Biochemist: The target is a DUF4911 domain-containing protein from Leptotrichiaceae, with this sequence: MIDYEYIIKIDRKDIDIMNKITEAYEGIGNIRTLSASEGLVKILTNKYFLNDVDLMLEKIRKVFKINVEVLSIKKWEGEI

The binder is a nanobody, numbered sequentially along its chain, and starts as: QGQLVESGGGLVQPGGSLRLSCADAGDTSSSILTAWYRQAPGKERELVARINDFGIIIYADFVKGRFTISRDNAKSTLYLQMNSLKPEDTAMYYCARTDWGDDISGRDYWGQGTRVTVSA

The predicted pose of the binder on its target:
Amino acid sequence: MIDYEYIIKIDRKDIDIMNKITEAYEGIGNIRTLSASEGLVKILTNKYFLNDVDLMLEKIRKVFKINVEVLSIKKWEGEI
Amino acid sequence: QGQLVESGGGLVQPGGSLRLSCADAGDTSSSILTAWYRQAPGKERELVARINDFGIIIYADFVKGRFTISRDNAKSTLYLQMNSLKPEDTAMYYCARTDWGDDISGRDYWGQGTRVTVSA
Repeated sequence: MIDYEYIIKIDRKDIDIMNKITEAYEGIGNIRTLSASEGLVKILTNKYFLNDVDLMLEKIRKVFKINVEVLSIKKWEGEI
Repeated sequence: QGQLVESGGGLVQPGGSLRLSCADAGDTSSSILTAWYRQAPGKERELVARINDFGIIIYADFVKGRFTISRDNAKSTLYLQMNSLKPEDTAMYYCARTDWGDDISGRDYWGQGTRVTVSA
């Protein structure tokens, strides 16, 4: 069940490693590239994994030194 | 590590308002999010509202616009403005801070809680 959508801006060079890191955190969210040239990705998750996604993103910033900018976290509006 | 102290709870009539405060005297340099949780007797602790390191706020569905989380970074204080209170809001309210660190899952710090009672 998807409750939230993260919209994230990163440097183009980091998209592949961002996708791989997120996939290695199996079960907390699904990542998709929105625009490789603009460095836009999204992560779909649920309310139970919000904190885990934020922890992963901070680790990506601090340990992997990837410039992660969260543009928005939007509530899932198509399901009730 | 962290020392979180909630205040502002009390007894209030339905429809009333309370403003909760959470003073954080700890080292917040590793903080990635802060939040208010609540726990009613016999229920599991549940998220009320959170604000993360990117400044993005999420409210639980039951809040329905009645509560507002805010933060005063200069005072290291987290607030929860609670309006239109209902008996169902009766609970112990906790503030929490999540830090990233050496641990893979991070580290949570909790206050002692402040009691909110909404009753006629």

Where does it sit?

Structural biologist: Against a helical stretch of the target, from Leu50 to Val63, and neighbouring strands that carry Tyr4, Val70 and Ile73. Each effect rests on how a model rates the interface, so structures and outcomes alike are computed, not measured.

Biochemist: The first design combines R50Y, F54T and W100L. What happens?

Structural biologist: In CDR2, Arg50 hydrogen-bonds to target Asn51 and forms a salt bridge with Asp54, while Phe54 rests on target Arg61, Val68 and Val70. In CDR3, Trp100 lies against target Glu58 and Lys62. The design ranks worse than the start, with no reliable placement. Losing a charge pair and aromatic packing may matter, but the swaps cannot be judged separately here.

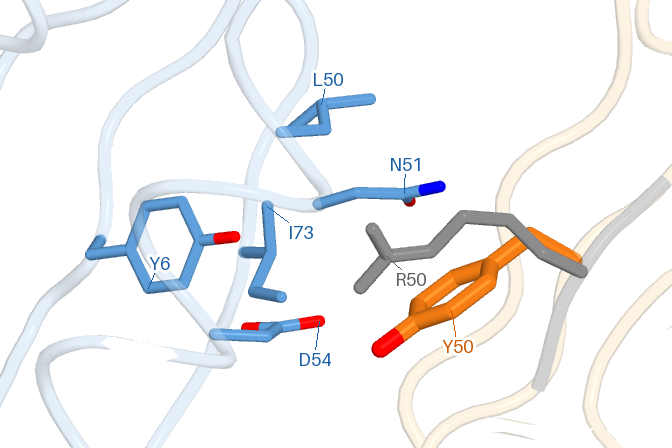
R50Y overlaid on the earlier pose, with the old side chain gray, the new one orange, and target residues including Asn51 and Asp54 blue. Each close-up shows one of several predicted models, with close polar atoms joined by dashes; some don't hold up in repeat predictions, and the text doesn't count them.

Biochemist: What about G106E?

Structural biologist: Gly106 in CDR3 only grazes target Leu55. The swap is expected to hurt, and the binding geometry becomes uncertain. Glutamate may be awkward because it brings bulk and charge beside a hydrophobic residue.

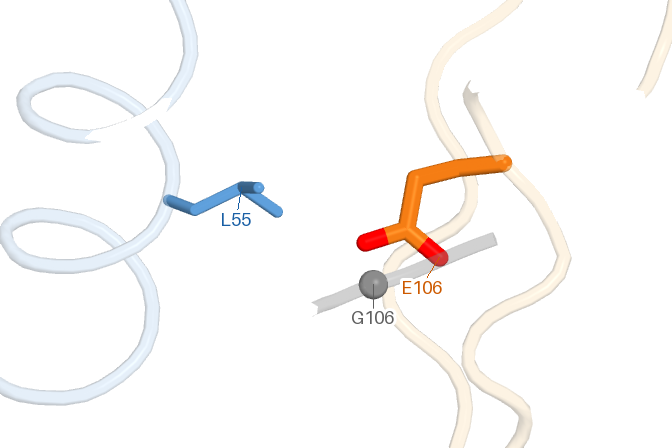
G106E overlaid on the earlier pose, beside target Leu55.

Biochemist: And I32T, R50K and F54N together?

Structural biologist: Ile32 in CDR1 sits against target Asp54, Leu55 and Glu58, while binder Arg50 and Phe54 make the contacts just described. Predicted affinity is lower, and no dependable pose emerges. Two hydrophobic side chains turn polar, and lysine offers fewer hydrogen bonds than arginine; any of these could contribute.

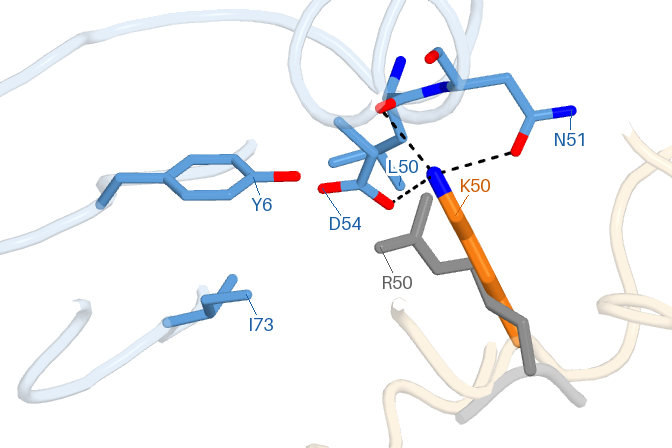
R50K with target Leu50, Asn51 and Asp54.

Biochemist: How does I56R fare?

Structural biologist: Ile56 in CDR2 covers target strand residues Val70, Ser72 and Ile73. Arginine ranks worse, so the start remains the running best. The new contacts are unresolved, but a long, charged side chain probably suits this largely nonpolar patch poorly.

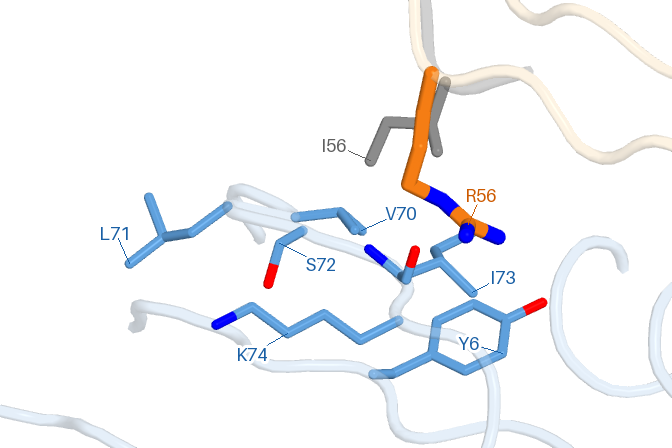
I56R overlaid on the earlier pose, near target Val70, Ser72 and Ile73.

Biochemist: What does I104F do?

Structural biologist: Ile104 in CDR3 just brushes target Lys59. Phenylalanine is predicted to stabilize the complex and is carried forward. Its ring lies against target Glu58, Lys59, Lys62 and Val63. Charged residues also have hydrocarbon stems, and the ring likely covers these, along with the valine, more fully than isoleucine can.

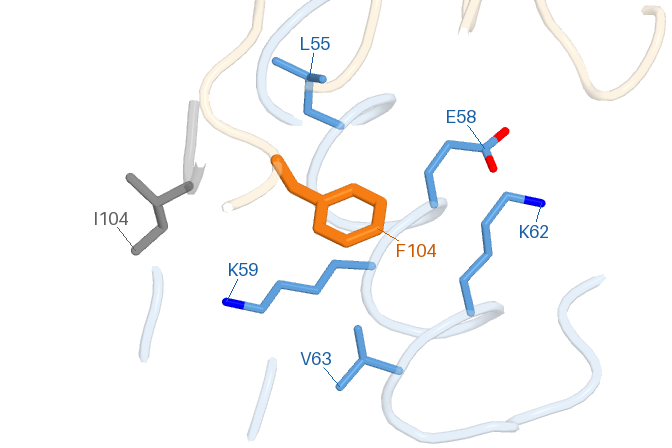
I104F with target Glu58, Lys59, Lys62 and Val63.

Biochemist: And L33V on that background?

Structural biologist: Leu33 in CDR1 contacts target Asn51. This design ranks better and becomes the running best. Val33 touches target Asp54 instead, and binder Thr98 gains a hydrogen bond to target Asn51. The shorter side chain may let its neighbours settle against the helix.

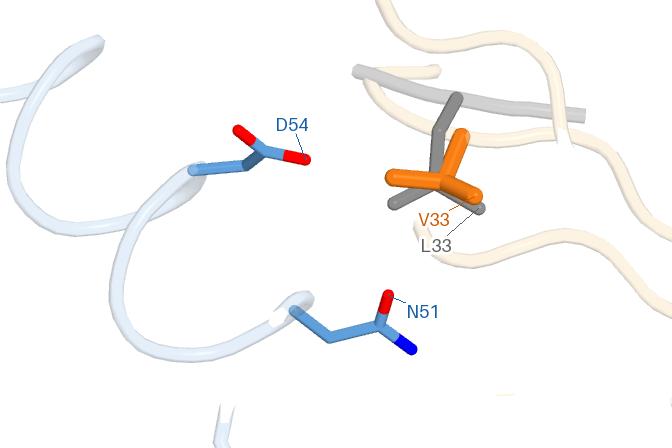
L33V with target Asn51 and Asp54.

Biochemist: What if F104I now restores the isoleucine?

Structural biologist: Phe104 here rests on target Glu58, Lys59 and Val63. Predicted affinity is much lower without it, so it stays. Ile104 meets target Tyr25 instead, and binder Thr98 gains packing against target Leu55, but these apparently cannot replace the ring's coverage of the helix.

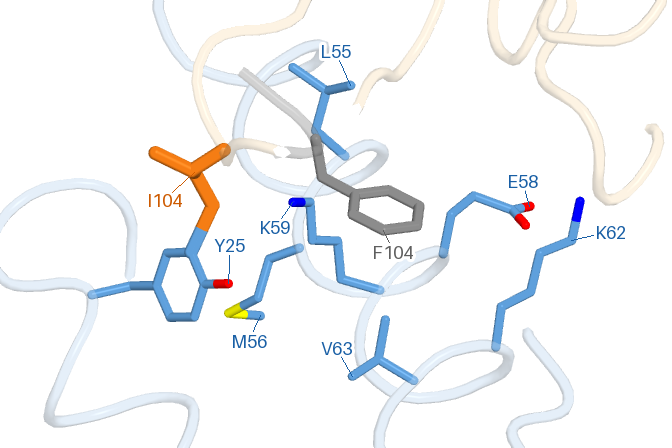
F104I with target Tyr25, Glu58, Lys59 and Val63.

Biochemist: How about V33I?

Structural biologist: Val33 sits against target Asp54. Isoleucine ranks far worse, leaving no trustworthy pose. Crowding is plausible, but size alone cannot explain it, since the equally large leucine permits an interface. Perhaps an extra carbon is harder to fit on a side chain that branches next to the backbone.

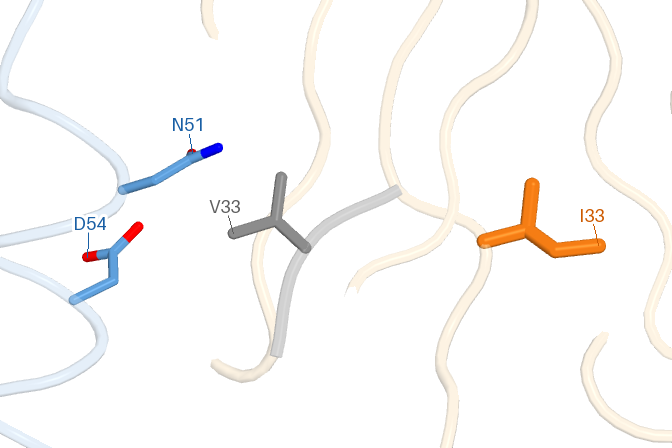
V33I overlaid on the earlier pose, near target Asn51 and Asp54.

Biochemist: What does W100L do by itself?

Structural biologist: Trp100 leans on target Glu58 and Lys62. The ranking is about the same, and the running best keeps tryptophan. Leu100 retains both contacts and adds target Leu55, so an aromatic ring seems unnecessary. That points toward R50Y or F54T as the first design's problem, although the background differs.

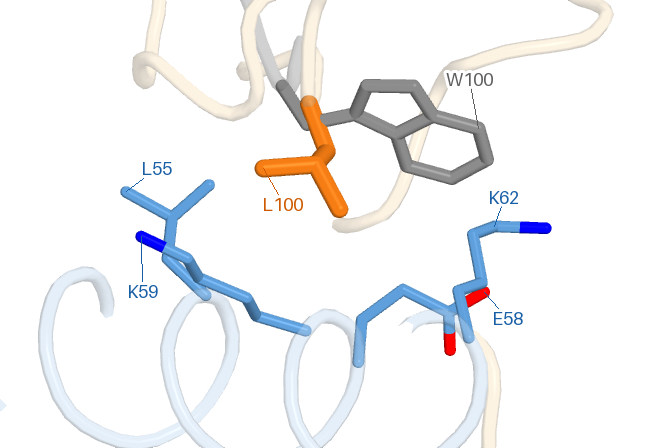
W100L with target Leu55, Glu58 and Lys62.

Biochemist: And W100P?

Structural biologist: It replaces the same tryptophan on target Glu58 and Lys62, and is predicted to destabilize the complex greatly. The binder cannot be placed with confidence. Since leucine is tolerated, proline probably distorts the CDR3 backbone or reaches too little of the helix.

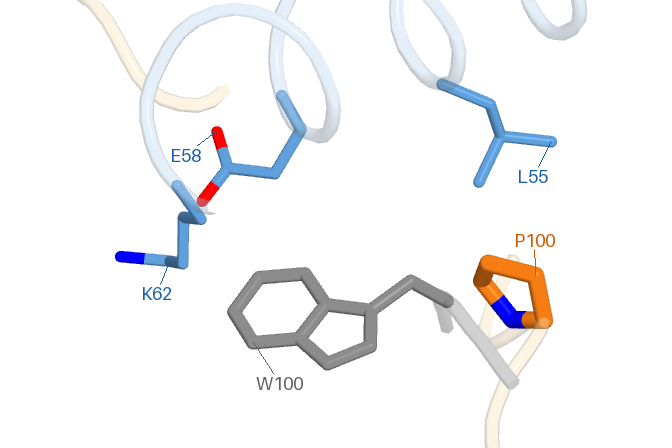
W100P overlaid on the earlier pose, near target Leu55, Glu58 and Lys62.

Biochemist: What comes of V33W?

Structural biologist: Again the swap removes the valine touching target Asp54. It is expected to hurt badly, and the arrangement of the complex is unclear. Tryptophan likely overfills a space where valine, the smallest residue tried, ranks highest.

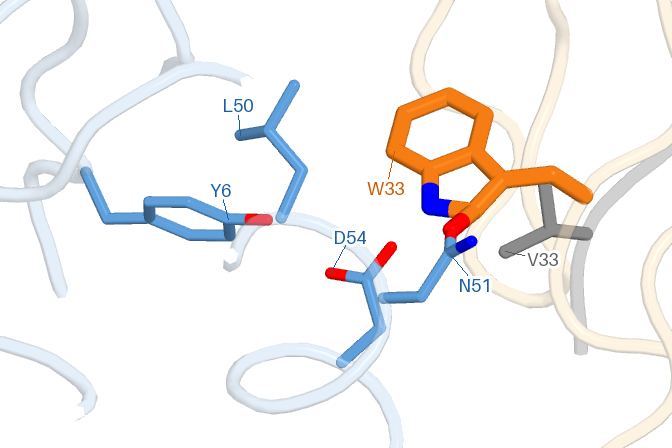
V33W with target Tyr6, Leu50, Asn51 and Asp54.

Biochemist: Next come F54L, I58L and Y59W together. How do they compare?

Structural biologist: All lie in CDR2. Phe54 contacts target Leu57, Arg61, Val68 and Val70; Ile58 contacts target Tyr4, Leu50 and Ile73; Tyr59 skims target Tyr4. The design ranks far worse. Of those partners, Leu54 keeps only Val70, Leu58 loses Ile73, and Trp59 has no lasting contact. Binder Ile56 gains target Val70, but binder Asn52 loses its hydrogen bond and packing with target Asp54. The missing phenyl ring is a plausible cause, though this design does not isolate it.

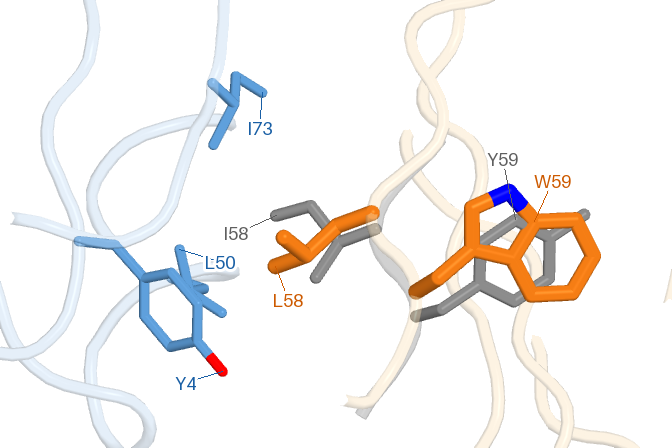
I58L and Y59W with target Tyr4, Leu50 and Ile73.

Biochemist: What about R50K, F104Y and S105Y?

Structural biologist: Arg50 touches target Leu50 besides bonding to Asn51 and Asp54. Phe104 covers target Glu58, Lys59 and Val63, and Ser105 scarcely reaches target Leu55. Predicted affinity is far lower, with no reliable pose to explain why. Both designs containing R50K lose ground, which may reflect a need for arginine's broad charged tip, but both carry other swaps.

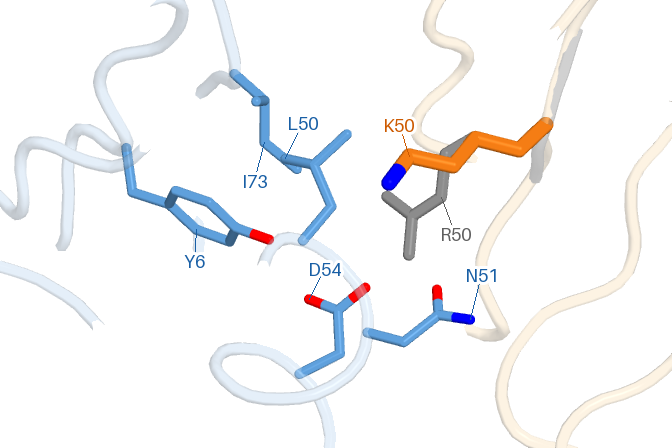
R50K overlaid on the earlier pose, near target Leu50, Asn51 and Asp54.

Biochemist: And I58L alone?

Structural biologist: Ile58 lies on target Tyr4, Leu50 and Ile73. Predicted affinity is essentially unchanged, and isoleucine stays. Leucine keeps all three partners, so this patch seems to accept either shape. The earlier loss therefore more likely involves F54L, Y59W or the combination.

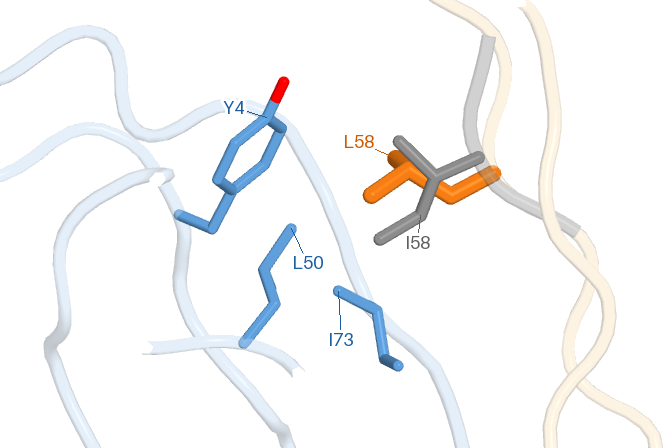
I58L with target Tyr4, Leu50 and Ile73.

Biochemist: How does I32N rank?

Structural biologist: Ile32 nestles against target Asp54, Leu55 and Glu58. Asparagine ranks worse and makes no persistent target contact. Binder Ser31 gains hydrogen bonds to target Glu58 and Lys62, while binder Trp100 trades target Lys62 for Asp54. The new polar contacts apparently do not repay the lost nonpolar packing.

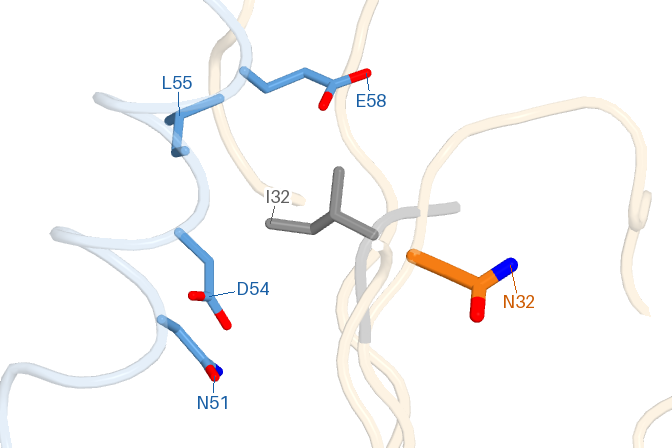
I32N with target Asp54, Leu55 and Glu58.

Biochemist: What happens with I32V, D53S and T98V?

Structural biologist: Ile32 has those same helix contacts. Asp53 in CDR2 forms a salt bridge with target Arg61 but sits near the like-charged Glu58, and Thr98 in CDR3 hydrogen-bonds to target Asn51. Together the swaps are expected to help, and all three enter the running best. Val32 keeps isoleucine's partners, Ser53 hydrogen-bonds to target Glu58, and Val98 meets target Leu55. Relieved repulsion and added hydrophobic contact may outweigh the lost polar bonds, but no single swap can take the credit.

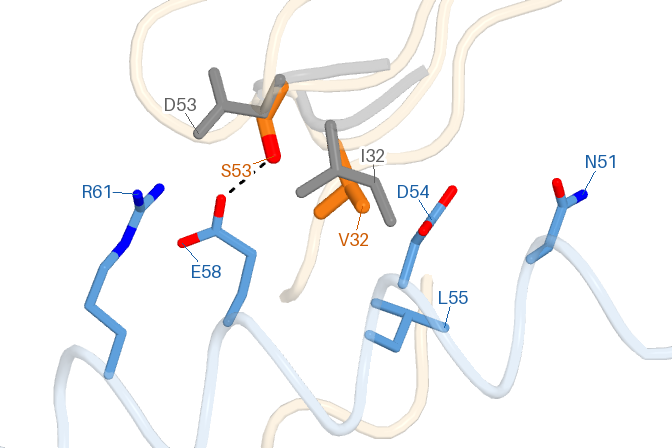
I32V and D53S with target Asp54, Leu55, Glu58 and Arg61.

Biochemist: And D99Y from there?

Structural biologist: Asp99 in CDR3 has only glancing contact with target Leu55. The swap is predicted to destabilize the complex severely. Tyrosine engages that leucine no further. Binder Val33 gains contact with target Asp54, but binder Trp100 and Phe104 both lose target Glu58. The effect looks indirect, perhaps because aspartate helps shape the loop.

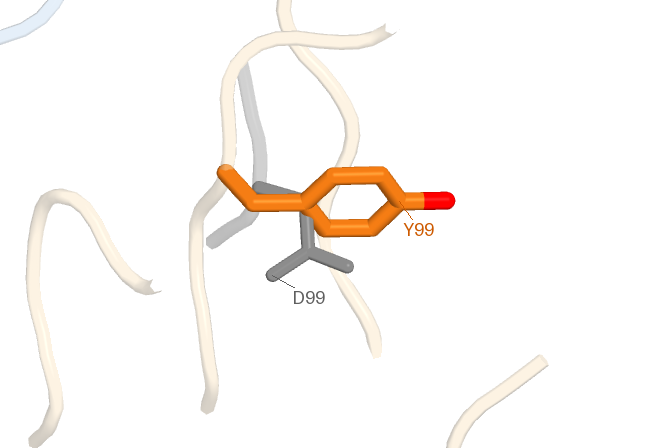
D99Y, with no target residue close enough to be drawn.

Biochemist: What does G106M do?

Structural biologist: Gly106 still hardly touches target Leu55. Methionine ranks worse. It reaches target Asn51, Asp52 and Leu55, and binder Trp100 also gains Leu55. However, binder Val32 and Phe104 lose target Glu58, and binder Val98 loses target Leu55. Taken with G106E, this suggests that a long side chain here disturbs more useful packing, or that the loop needs glycine's flexibility.

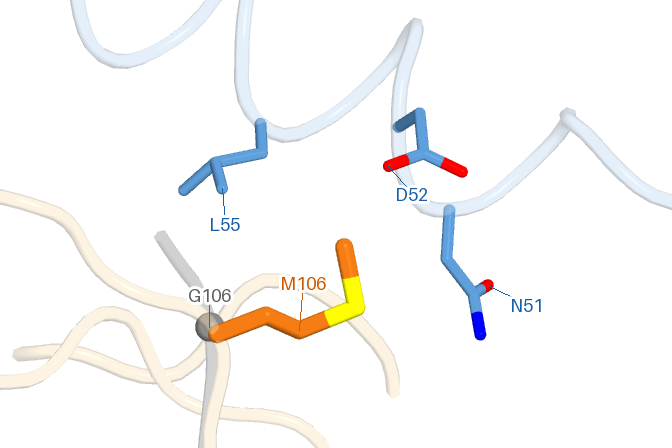
G106M with target Asn51, Asp52 and Leu55.

Biochemist: Which design is best overall?

Structural biologist: The one carrying I32V, L33V, D53S, T98V and I104F. It ranks far better than the start and has a confidently predicted interface. Its sequence is: QGQLVESGGGLVQPGGSLRLSCADAGDTSSSVVTAWYRQAPGKERELVARINSFGIIIYADFVKGRFTISRDNAKSTLYLQMNSLKPEDTAMYYCARVDWGDDFSGRDYWGQGTRVTVSA

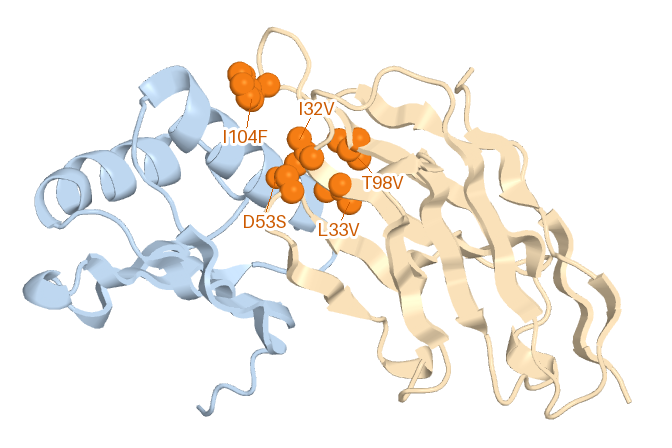
The whole final complex, with the target pale blue, the binder pale orange, and side chains that differ from the start as orange spheres.

Biochemist: So what does this target want from a binder?

Structural biologist: The predictions favor a polar core surrounded by nonpolar packing. Binder Arg50 and Asn52 bond to target Asp54, with Arg50 also holding target Asn51, and framework Asp61 pairs with target Lys75, though none is tested alone. Toward the strands, the favored design keeps hydrophobic side chains at binder positions 54, 56 and 58: phenylalanine, isoleucine, and either isoleucine or leucine.

Along the helix, the predictions favor binder Phe104, tryptophan or leucine at 100, and a compact valine at 33. Valines at 32 and 98 and a neutral serine at 53 are favored as a set. They disfavor asparagine at 32, larger residues at 33, arginine at 56, and swaps likely to reshape CDR3: tyrosine at 99, proline at 100, or a long side chain in place of Gly106.